The target is a polyketide cyclase from Micrococcales.

Target sequence: MAATIWATRRSCRATGAAAPEVVWERYSTPTRWTQWAPHLTGVQASTPVIRAGTTGTVTALHVVRARFVVAEVDEAARSWSWTVRTGPVRLHLEHTVTGARDGGTSTGLSVEGPGLVVAAYLPIAARALQRLVTP

Starting nanobody, numbered sequentially along the chain: QVQLVESGGGLVQSGDSLRLSCTASGRDLDDAFMGWYRQAPGKRRELVADILGVDLPYYADSVKGRFTISRDNTKDTVYLQMNSLKPEDTAVYYCNAEDFVDGKEYWGKGTQVTVSS

Predicted complex (target, then binder):
């Protein structure tokens, strides 16, 4: 149960043919985020591969700048989470990677934050996840 | 767990400066968001400034150019230097931290800043 009544949690999932290890590399390498998430136009990170405590900035649509911190990275489970903040607006994101039939991948995303922001973000994120799981 | 203790508030005149301090105890928060919110009577609590690590600050428009946030991780302390204070800066100032390890938000008890004409 969220501590605040304005917080909303929404989820989406994508399945595609890219192998799980490829999808995980795309998630865990911040400089690759702009390759599968077209809404992101810039990324800088404190480490080349994410780990708990990795900080950085992302730029969306050339104008919205946000700061982020990676919260958890579980390489064995292929899951990770991070918090992204632009001004007073905060999103907490959790990602999972699981195998799918025929060597492909199913990836999940859970987003928590202000309801209108989550509602606006989720369709954009869903399109990015489809690209993420594409070979 | 994490405890946050603010200091440095007080009564000052318009145009004066104050420096707030917030010290964290418990866990190392070096890579967390830490900063300051304020709440005036009858108003909503608003973000004033915060900093991620030591080099990624954010400032609300109402304080840009007048307030400076800084962080000294060797003392687990965040500072808010408040220059050119105005009566509209009068509020209780709360330290806040967002701990990425446990996913929780922590709040101090607040320190009063009062700016008279």
């Amino acid at each position: 149960m969220a501590a605040t009544i304005w917080a909303t949690r929404r989820s989406c999932r994508a399945t595609g043919a890219a192998a799980p290890e490829v999808v995980w590399e795309r998630y865990s390498t911040p400089t690759r985020w702009t390759q599968w998430a077209p809404h992101l136009t810039g990324v800088q990170a404190s480490t080349p591969v994410i780990r708990a405590g990795t900080t950085g900035t992302v730029t969306a649509l050339h104008v919205v700048r946000a700061r982020f911190v990676v919260a958890e990275v579980d390489e064995a489970a292929r899951s990770w989470s991070w918090t992204v903040r632009t001004g007073p607006v905060r999103l907490h994101l959790e990602h999972t990677v699981t195998g799918a039939r025929d060597g492909g991948t199913s990836t999940g995303l859970s987003v928590e934050g202000p309801g209108l922001v989550v509602a606006a973000y989720l369709p954009i994120a869903a399109r990015a996840l489809q690209r993420l799981v594409t070979p | 767990q994490v405890q946050l203790v603010e200091s440095g508030g007080g009564l000052v005149q318009s145009g004066d400066s104050l420096r707030l301090s917030c010290t964290a105890s418990g866990r190392d928060l070096d890579d967390a968001f830490m900063g300051w919110y304020r709440q005036a009577p009858g108003k909503r609590r608003e973000l004033v400034a915060d900093i991620l690590g030591v080099d990624l600050p954010y400032y609300a428009d109402s304080v840009k150019g007048r307030f400076t946030i800084s962080r000294d991780n060797t003392k687990d302390t965040v500072y808010l230097q408040m220059n050119s204070l105005k009566p509209e800066d009068t509020a209780v100032y709360y330290c806040n931290a967002e701990d990425f390890v446990d996913g929780k938000e922590y709040w101090g008890k607040g320190t009063q800043v009062t700016v008279s004409s």

Every structure and outcome here is a computational prediction, with nothing measured.

## Candidate 1: D31E

D31E performs about the same in silico as the starting design, which remains the incumbent. In CDR1, aspartate and glutamate alike only graze target G53, T55 and V69. Binder L52 loses contact with target F68, at no evident cost.

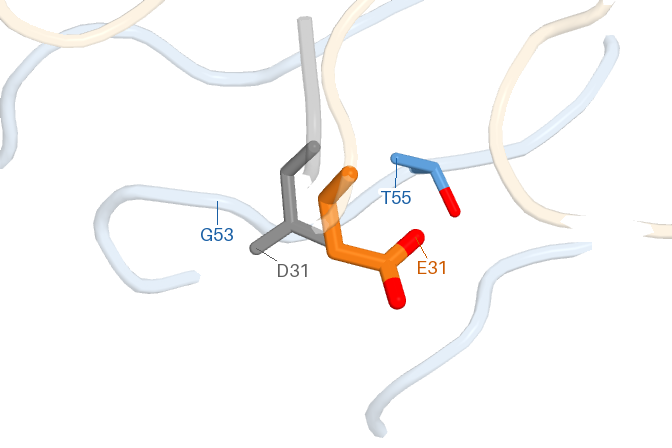
D31E beside target G53 and T55, with the old side chain gray, the new one orange and target residues blue. The close-ups each come from a single predicted structure, whose polar contacts are dashed; some don't hold up in repeat predictions, and the text doesn't count them.

## Candidate 2: D50W

D50W is computed to be strongly unfavorable. The incumbent's D50, in CDR2, forms salt bridges with target R67 and R85, whereas the variant cannot be placed reliably on the target. Tryptophan removes the negative charge and adds a bulky ring, and either could disrupt the pairing with these arginines.

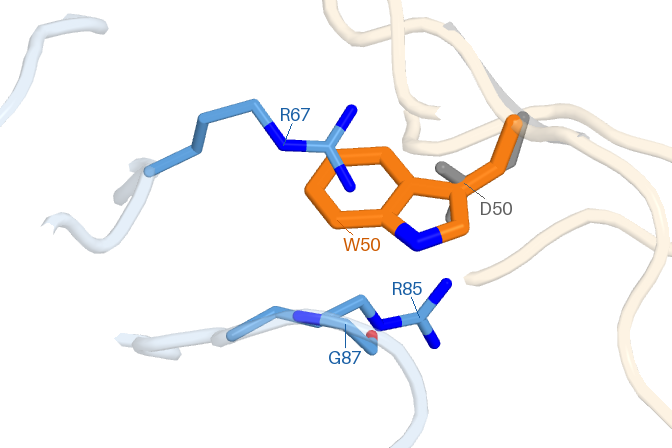
D50W laid onto the earlier pose, with target R67, R85 and G87.

## Candidate 3: Y58L

Y58L underperforms badly in silico. The CDR2 tyrosine rests against G87 in a target loop, and with leucine the predicted binding mode becomes uncertain. Glycine leaves its backbone exposed, which a flat ring may cover better than a shorter, branched side chain.

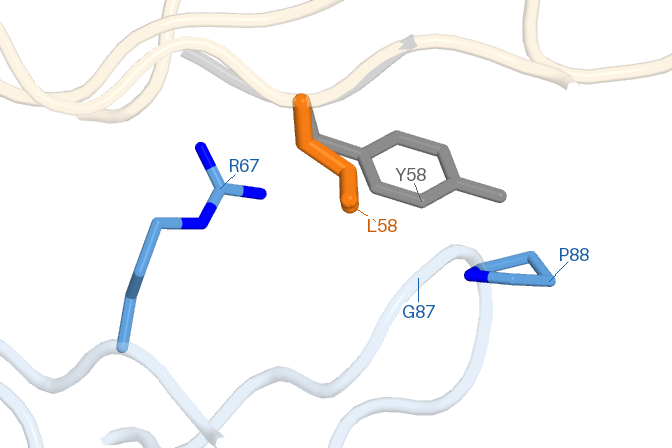
Y58L laid onto the earlier pose, with target R67, G87 and P88.

## Candidate 4: Y58H and F100Q

Together, Y58H and F100Q are computed to be very unfavorable, and no dependable complex emerges. In the incumbent, Y58 covers target G87, while F100 in CDR3 lies on target G53, V69 and A71. Histidine offers a smaller ring, and polar glutamine seems poorly suited to a nonpolar patch, but their effects cannot be separated.

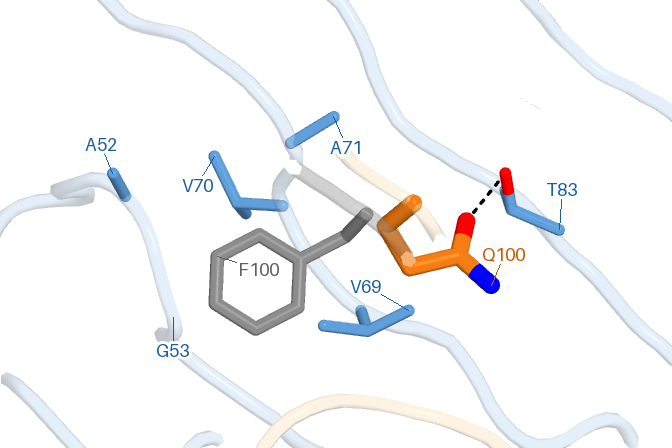
F100Q with target A52, G53, V69, V70, A71 and T83.

## Candidate 5: L56E and V101H

The pairing of L56E with V101H underperforms by a wide margin in silico, leaving the docking uncertain. The incumbent's L56, in CDR2, sits against target G56, T57 and R67, and its backbone hydrogen-bonds to R67. V101, in CDR3, merely brushes target E72. Putting a charge in place of the well-packed leucine may be costly even near an arginine, though histidine could also contribute.

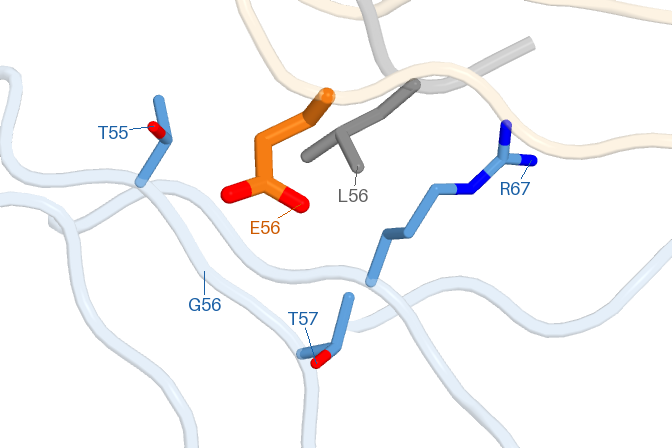
L56E with target T55, G56, T57 and R67.

## Candidate 6: V101R

V101R greatly outperforms the incumbent in silico and takes its place. The contacts do not explain this: valine grazes target E72, and arginine makes no lasting contact. Longer-range attraction to E72 or an effect on the shape of CDR3 is possible.

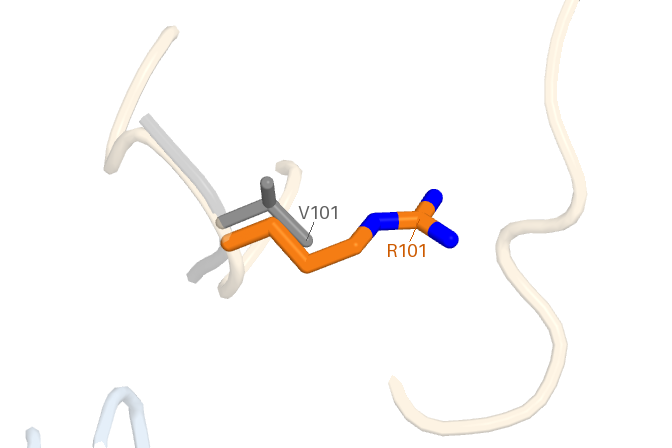
V101R, with no target residue close enough to be drawn.

## Candidate 7: F100Y and E105D

F100Y with E105D is computed to be favorable, and both replacements carry forward. Binder Y100 keeps the ring's contacts with target A52, G53 and V69 and also reaches A71. Further along CDR3, E105 has no stable partner, whereas the shorter D105 forms a salt bridge with target R90. Either replacement could account for the gain.

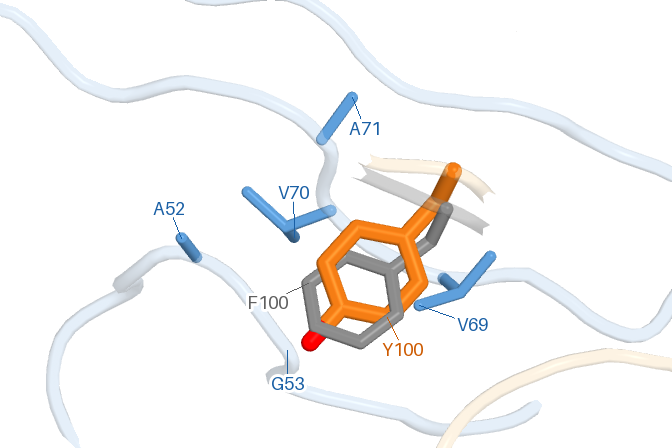
F100Y with target A52, G53, V69, V70 and A71.

## Candidate 8: D28T

D28T is computed to be neutral, so the incumbent stays. Neither residue at this CDR1 position engages the target consistently, which probably explains why losing the charge matters little.

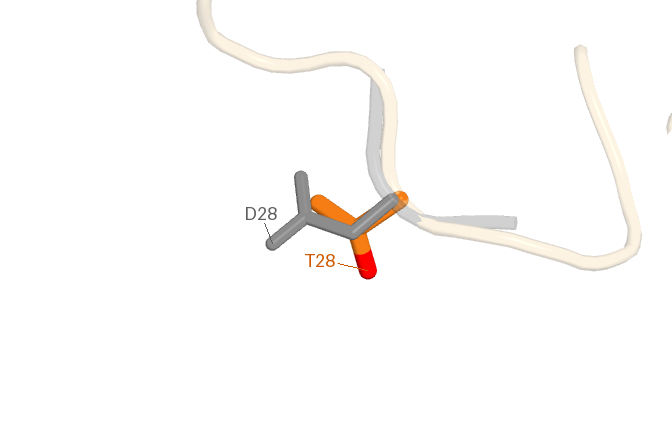
D28T, with no target residue near enough to show.

## Candidate 9: V54T

In silico, V54T roughly ties with the incumbent and is not kept. Threonine resembles valine in shape but swaps a methyl for a hydroxyl. Neither holds a contact with the target from this CDR2 position, so the added polarity appears harmless.

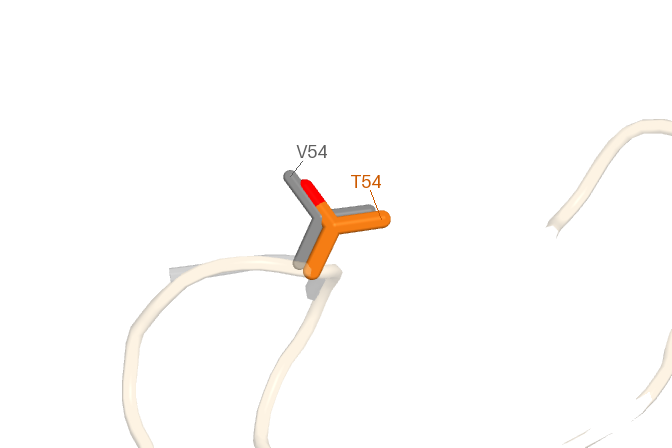
V54T, with no target residue within drawing range.

## Candidate 10: D31A and L52G

Combining D31A and L52G is computed to be highly unfavorable. Binder D31 now lies against target G53 and T55, contacts that alanine gives up. L52, in CDR2, covers target T55, R67 and F68, while glycine only skims R67 and V69.

Other contacts shift too. Binder A32, F33 and Y58 pick up target V69, T83 and R67 respectively, but binder L56 leaves T57, and Y100 leaves G53 and V69. Removing the leucine plausibly opens a gap that unsettles the interface, although D31A may share the blame.

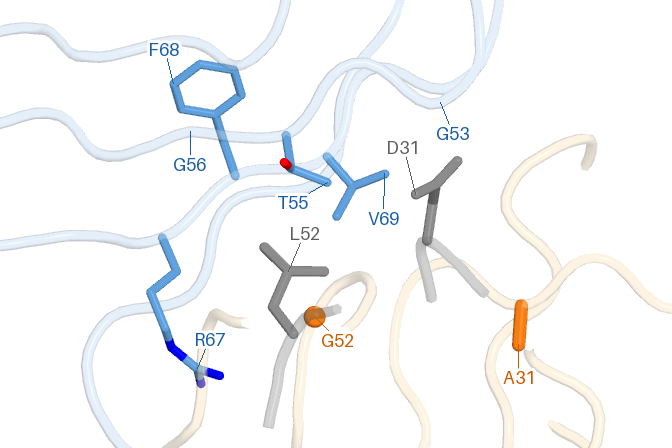
L52G and D31A with target G53, T55, G56, R67, F68 and V69.

## Candidate 11: F33Q

F33Q underperforms severely in silico. The incumbent's CDR1 phenylalanine nestles against target R67, V69 and R85, and the glutamine variant has no trustworthy predicted placement. An aromatic ring offers arginine side chains a broad, flat surface, which a flexible amide probably cannot match.

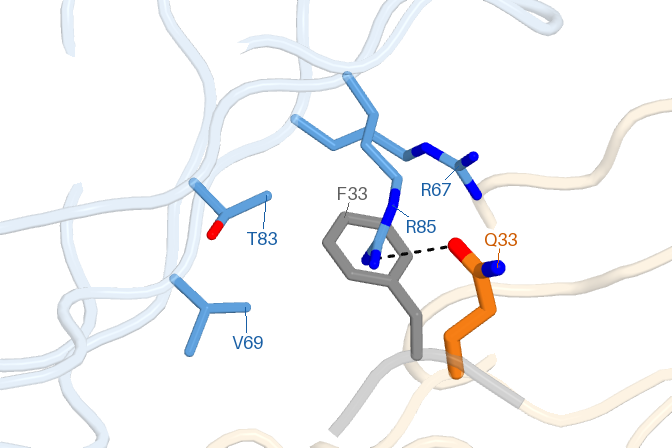
F33Q with target R67, V69, T83 and R85.

## Candidate 12: D31Y and F33L

D31Y plus F33L is computed to be markedly unfavorable. Y31 loses the aspartate's contacts with target G53 and T55, and L33 keeps target R85 but lets go of R67 and V69. Binder A32 gains V69, yet the salt bridge from binder D50 to R85 disappears, as do hydrogen bonds from binder Y37 and N96 to target R90. The ring at 33 may help organize the surrounding polar contacts, though this pair does not isolate it.

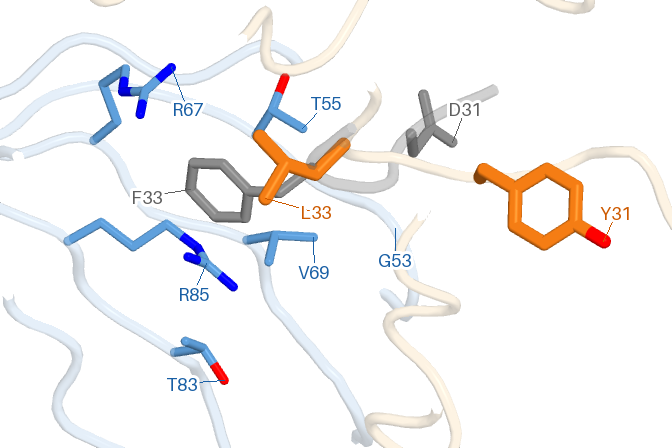
F33L and D31Y with target G53, T55, R67, V69, T83 and R85.

## Candidate 13: A32G and D105S

With A32G and D105S, the design outperforms the incumbent in silico and succeeds it. Neither alanine nor glycine at binder position 32 contacts the target consistently. Serine gives up the salt bridge from D105 to target R90, and binder Y37 and N96 lose their hydrogen bonds to that arginine, while binder L52 gains target V69.

The contacts offer little explanation. Glycine might let CDR1 settle differently, but neither replacement is tested alone. The salt bridge from position 105 is evidently dispensable in this combination.

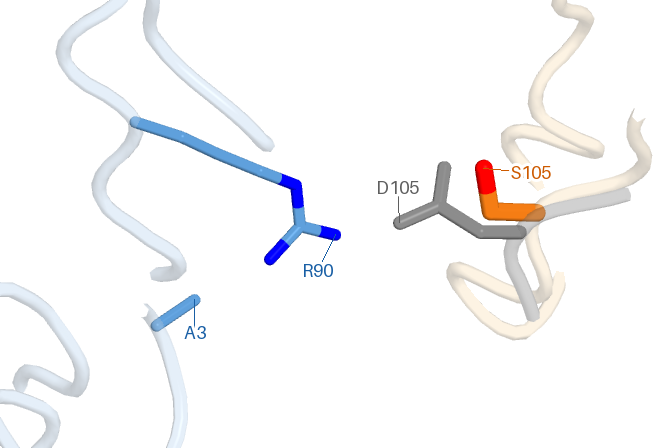
D105S with target A3 and R90.

## Candidate 14: F33Y and Y100F

F33Y with Y100F is computed to be unfavorable. Both rings keep their partners: target R67 and R85 for position 33, and target A52, G53, V69 and A71 for position 100. Framework residue L47, however, loses target P88. Adding one hydroxyl and removing another may subtly shift the fit, but the contacts do not reveal which matters.

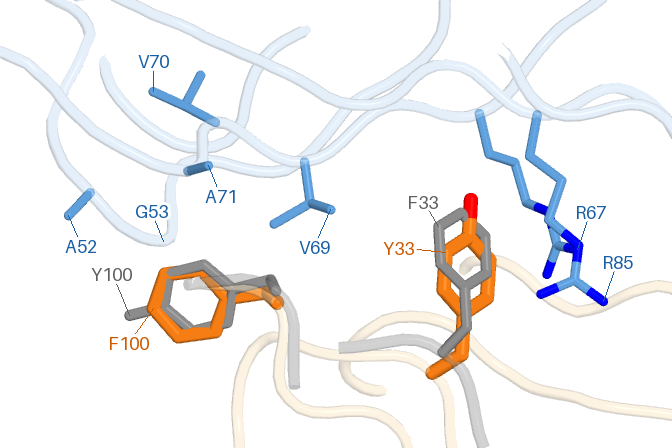
Y100F and F33Y with target A52, G53, R67, V69, V70, A71 and R85.

## Candidate 15: F33L

On its own, F33L underperforms heavily in silico. The phenylalanine lies against target R67 and R85, and with leucine the complex is no longer modelled with confidence. Since glutamine also fares poorly here, the position seems to need an aromatic face, with hydrophobicity alone falling short.

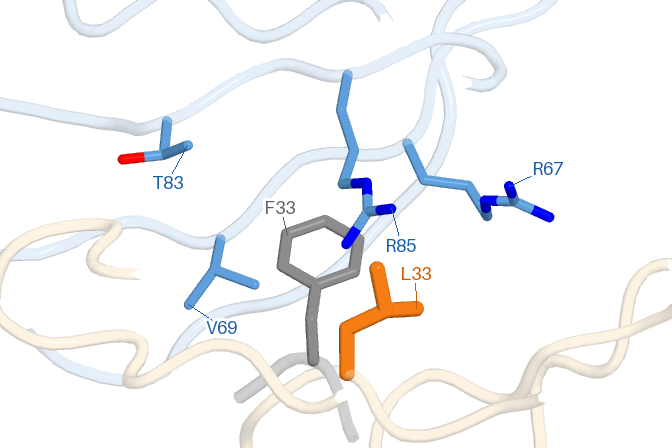
F33L with target R67, V69, T83 and R85.

## Candidate 16: Y100F and R101V

The double reversion Y100F and R101V is computed to be strongly unfavorable. F100 retains the tyrosine's contacts with target A52, G53, V69 and A71. V101 sits against target E72, whereas R101 only brushes A71 and E72, and binder E98 adds packing with target R90. Closer contact therefore need not mean a better design. Given candidate 6, losing the arginine is the likelier main cause, though Y100F may contribute.

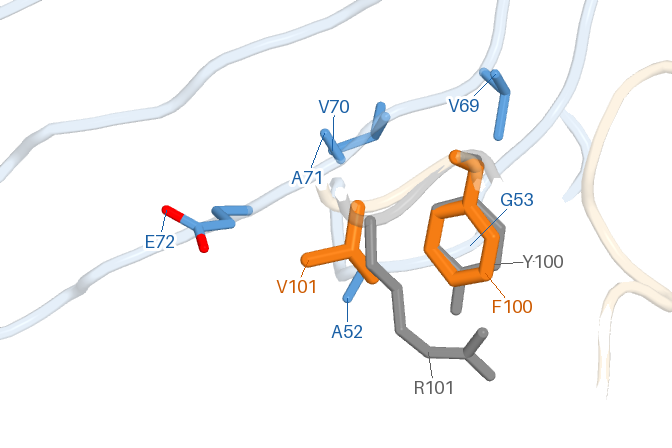
Y100F and R101V with target A52, G53, V69, V70, A71 and E72.

## Candidate 17: L56M and Y100V

L56M with Y100V underperforms sharply in silico. M56 preserves the backbone hydrogen bond and packing with target R67 but loses target G56 and T57. V100 holds target V69 and A71 without reaching A52 or G53. Both side chains remain nonpolar, so poorer shape matching is a reasonable inference, with the share of each unresolved.

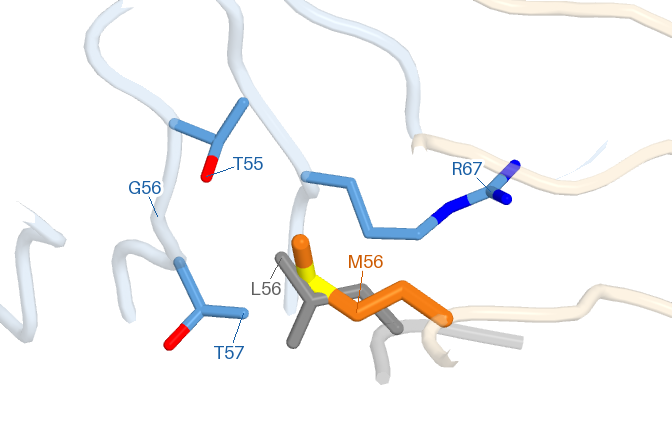
L56M with target T55, G56, T57 and R67.

## The overall best and what the target wants

Candidate 13 is the best design, carrying A32G, F100Y, V101R and E105S relative to the start. It far outperforms the starting nanobody in silico, and its interface is predicted with confidence.

Final sequence: QVQLVESGGGLVQSGDSLRLSCTASGRDLDDGFMGWYRQAPGKRRELVADILGVDLPYYADSVKGRFTISRDNTKDTVYLQMNSLKPEDTAVYYCNAEDYRDGKSYWGKGTQVTVSS

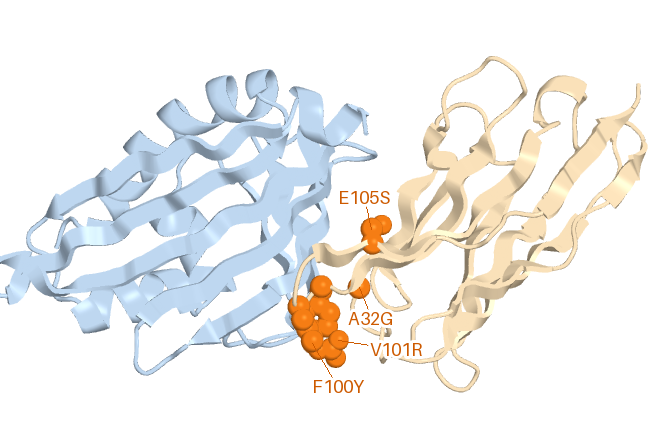
The final complex, with the target pale blue, the binder pale orange and side chains that differ from the start as orange spheres.

The predictions favor a binder that meets the target's arginines with both charge and flat surface. Binder D50 pairs with R67 and R85, F33 lies against the same arginines, and E98 pairs with R90. Tyrosine at binder position 58 covers target G87, with L47 against neighboring P88.

Across the rest of the site, they favor close nonpolar packing: binder L52 on target T55, R67, F68 and V69, binder L56 on G56, T57 and R67, and an aromatic at 100, apparently best as tyrosine, over A52, G53, V69 and A71. The evidence for these positions comes from paired replacements, so it is less direct. Arginine at 101 gives the clearest individual gain despite scant contact.

The changes to avoid are removing the ring at 33 or 58, putting tryptophan at 50, returning to valine at 101, and probably shrinking or reshaping the side chains at 52, 56 and 100. The modest replacements D28T, D31E and V54T are predicted to make little difference.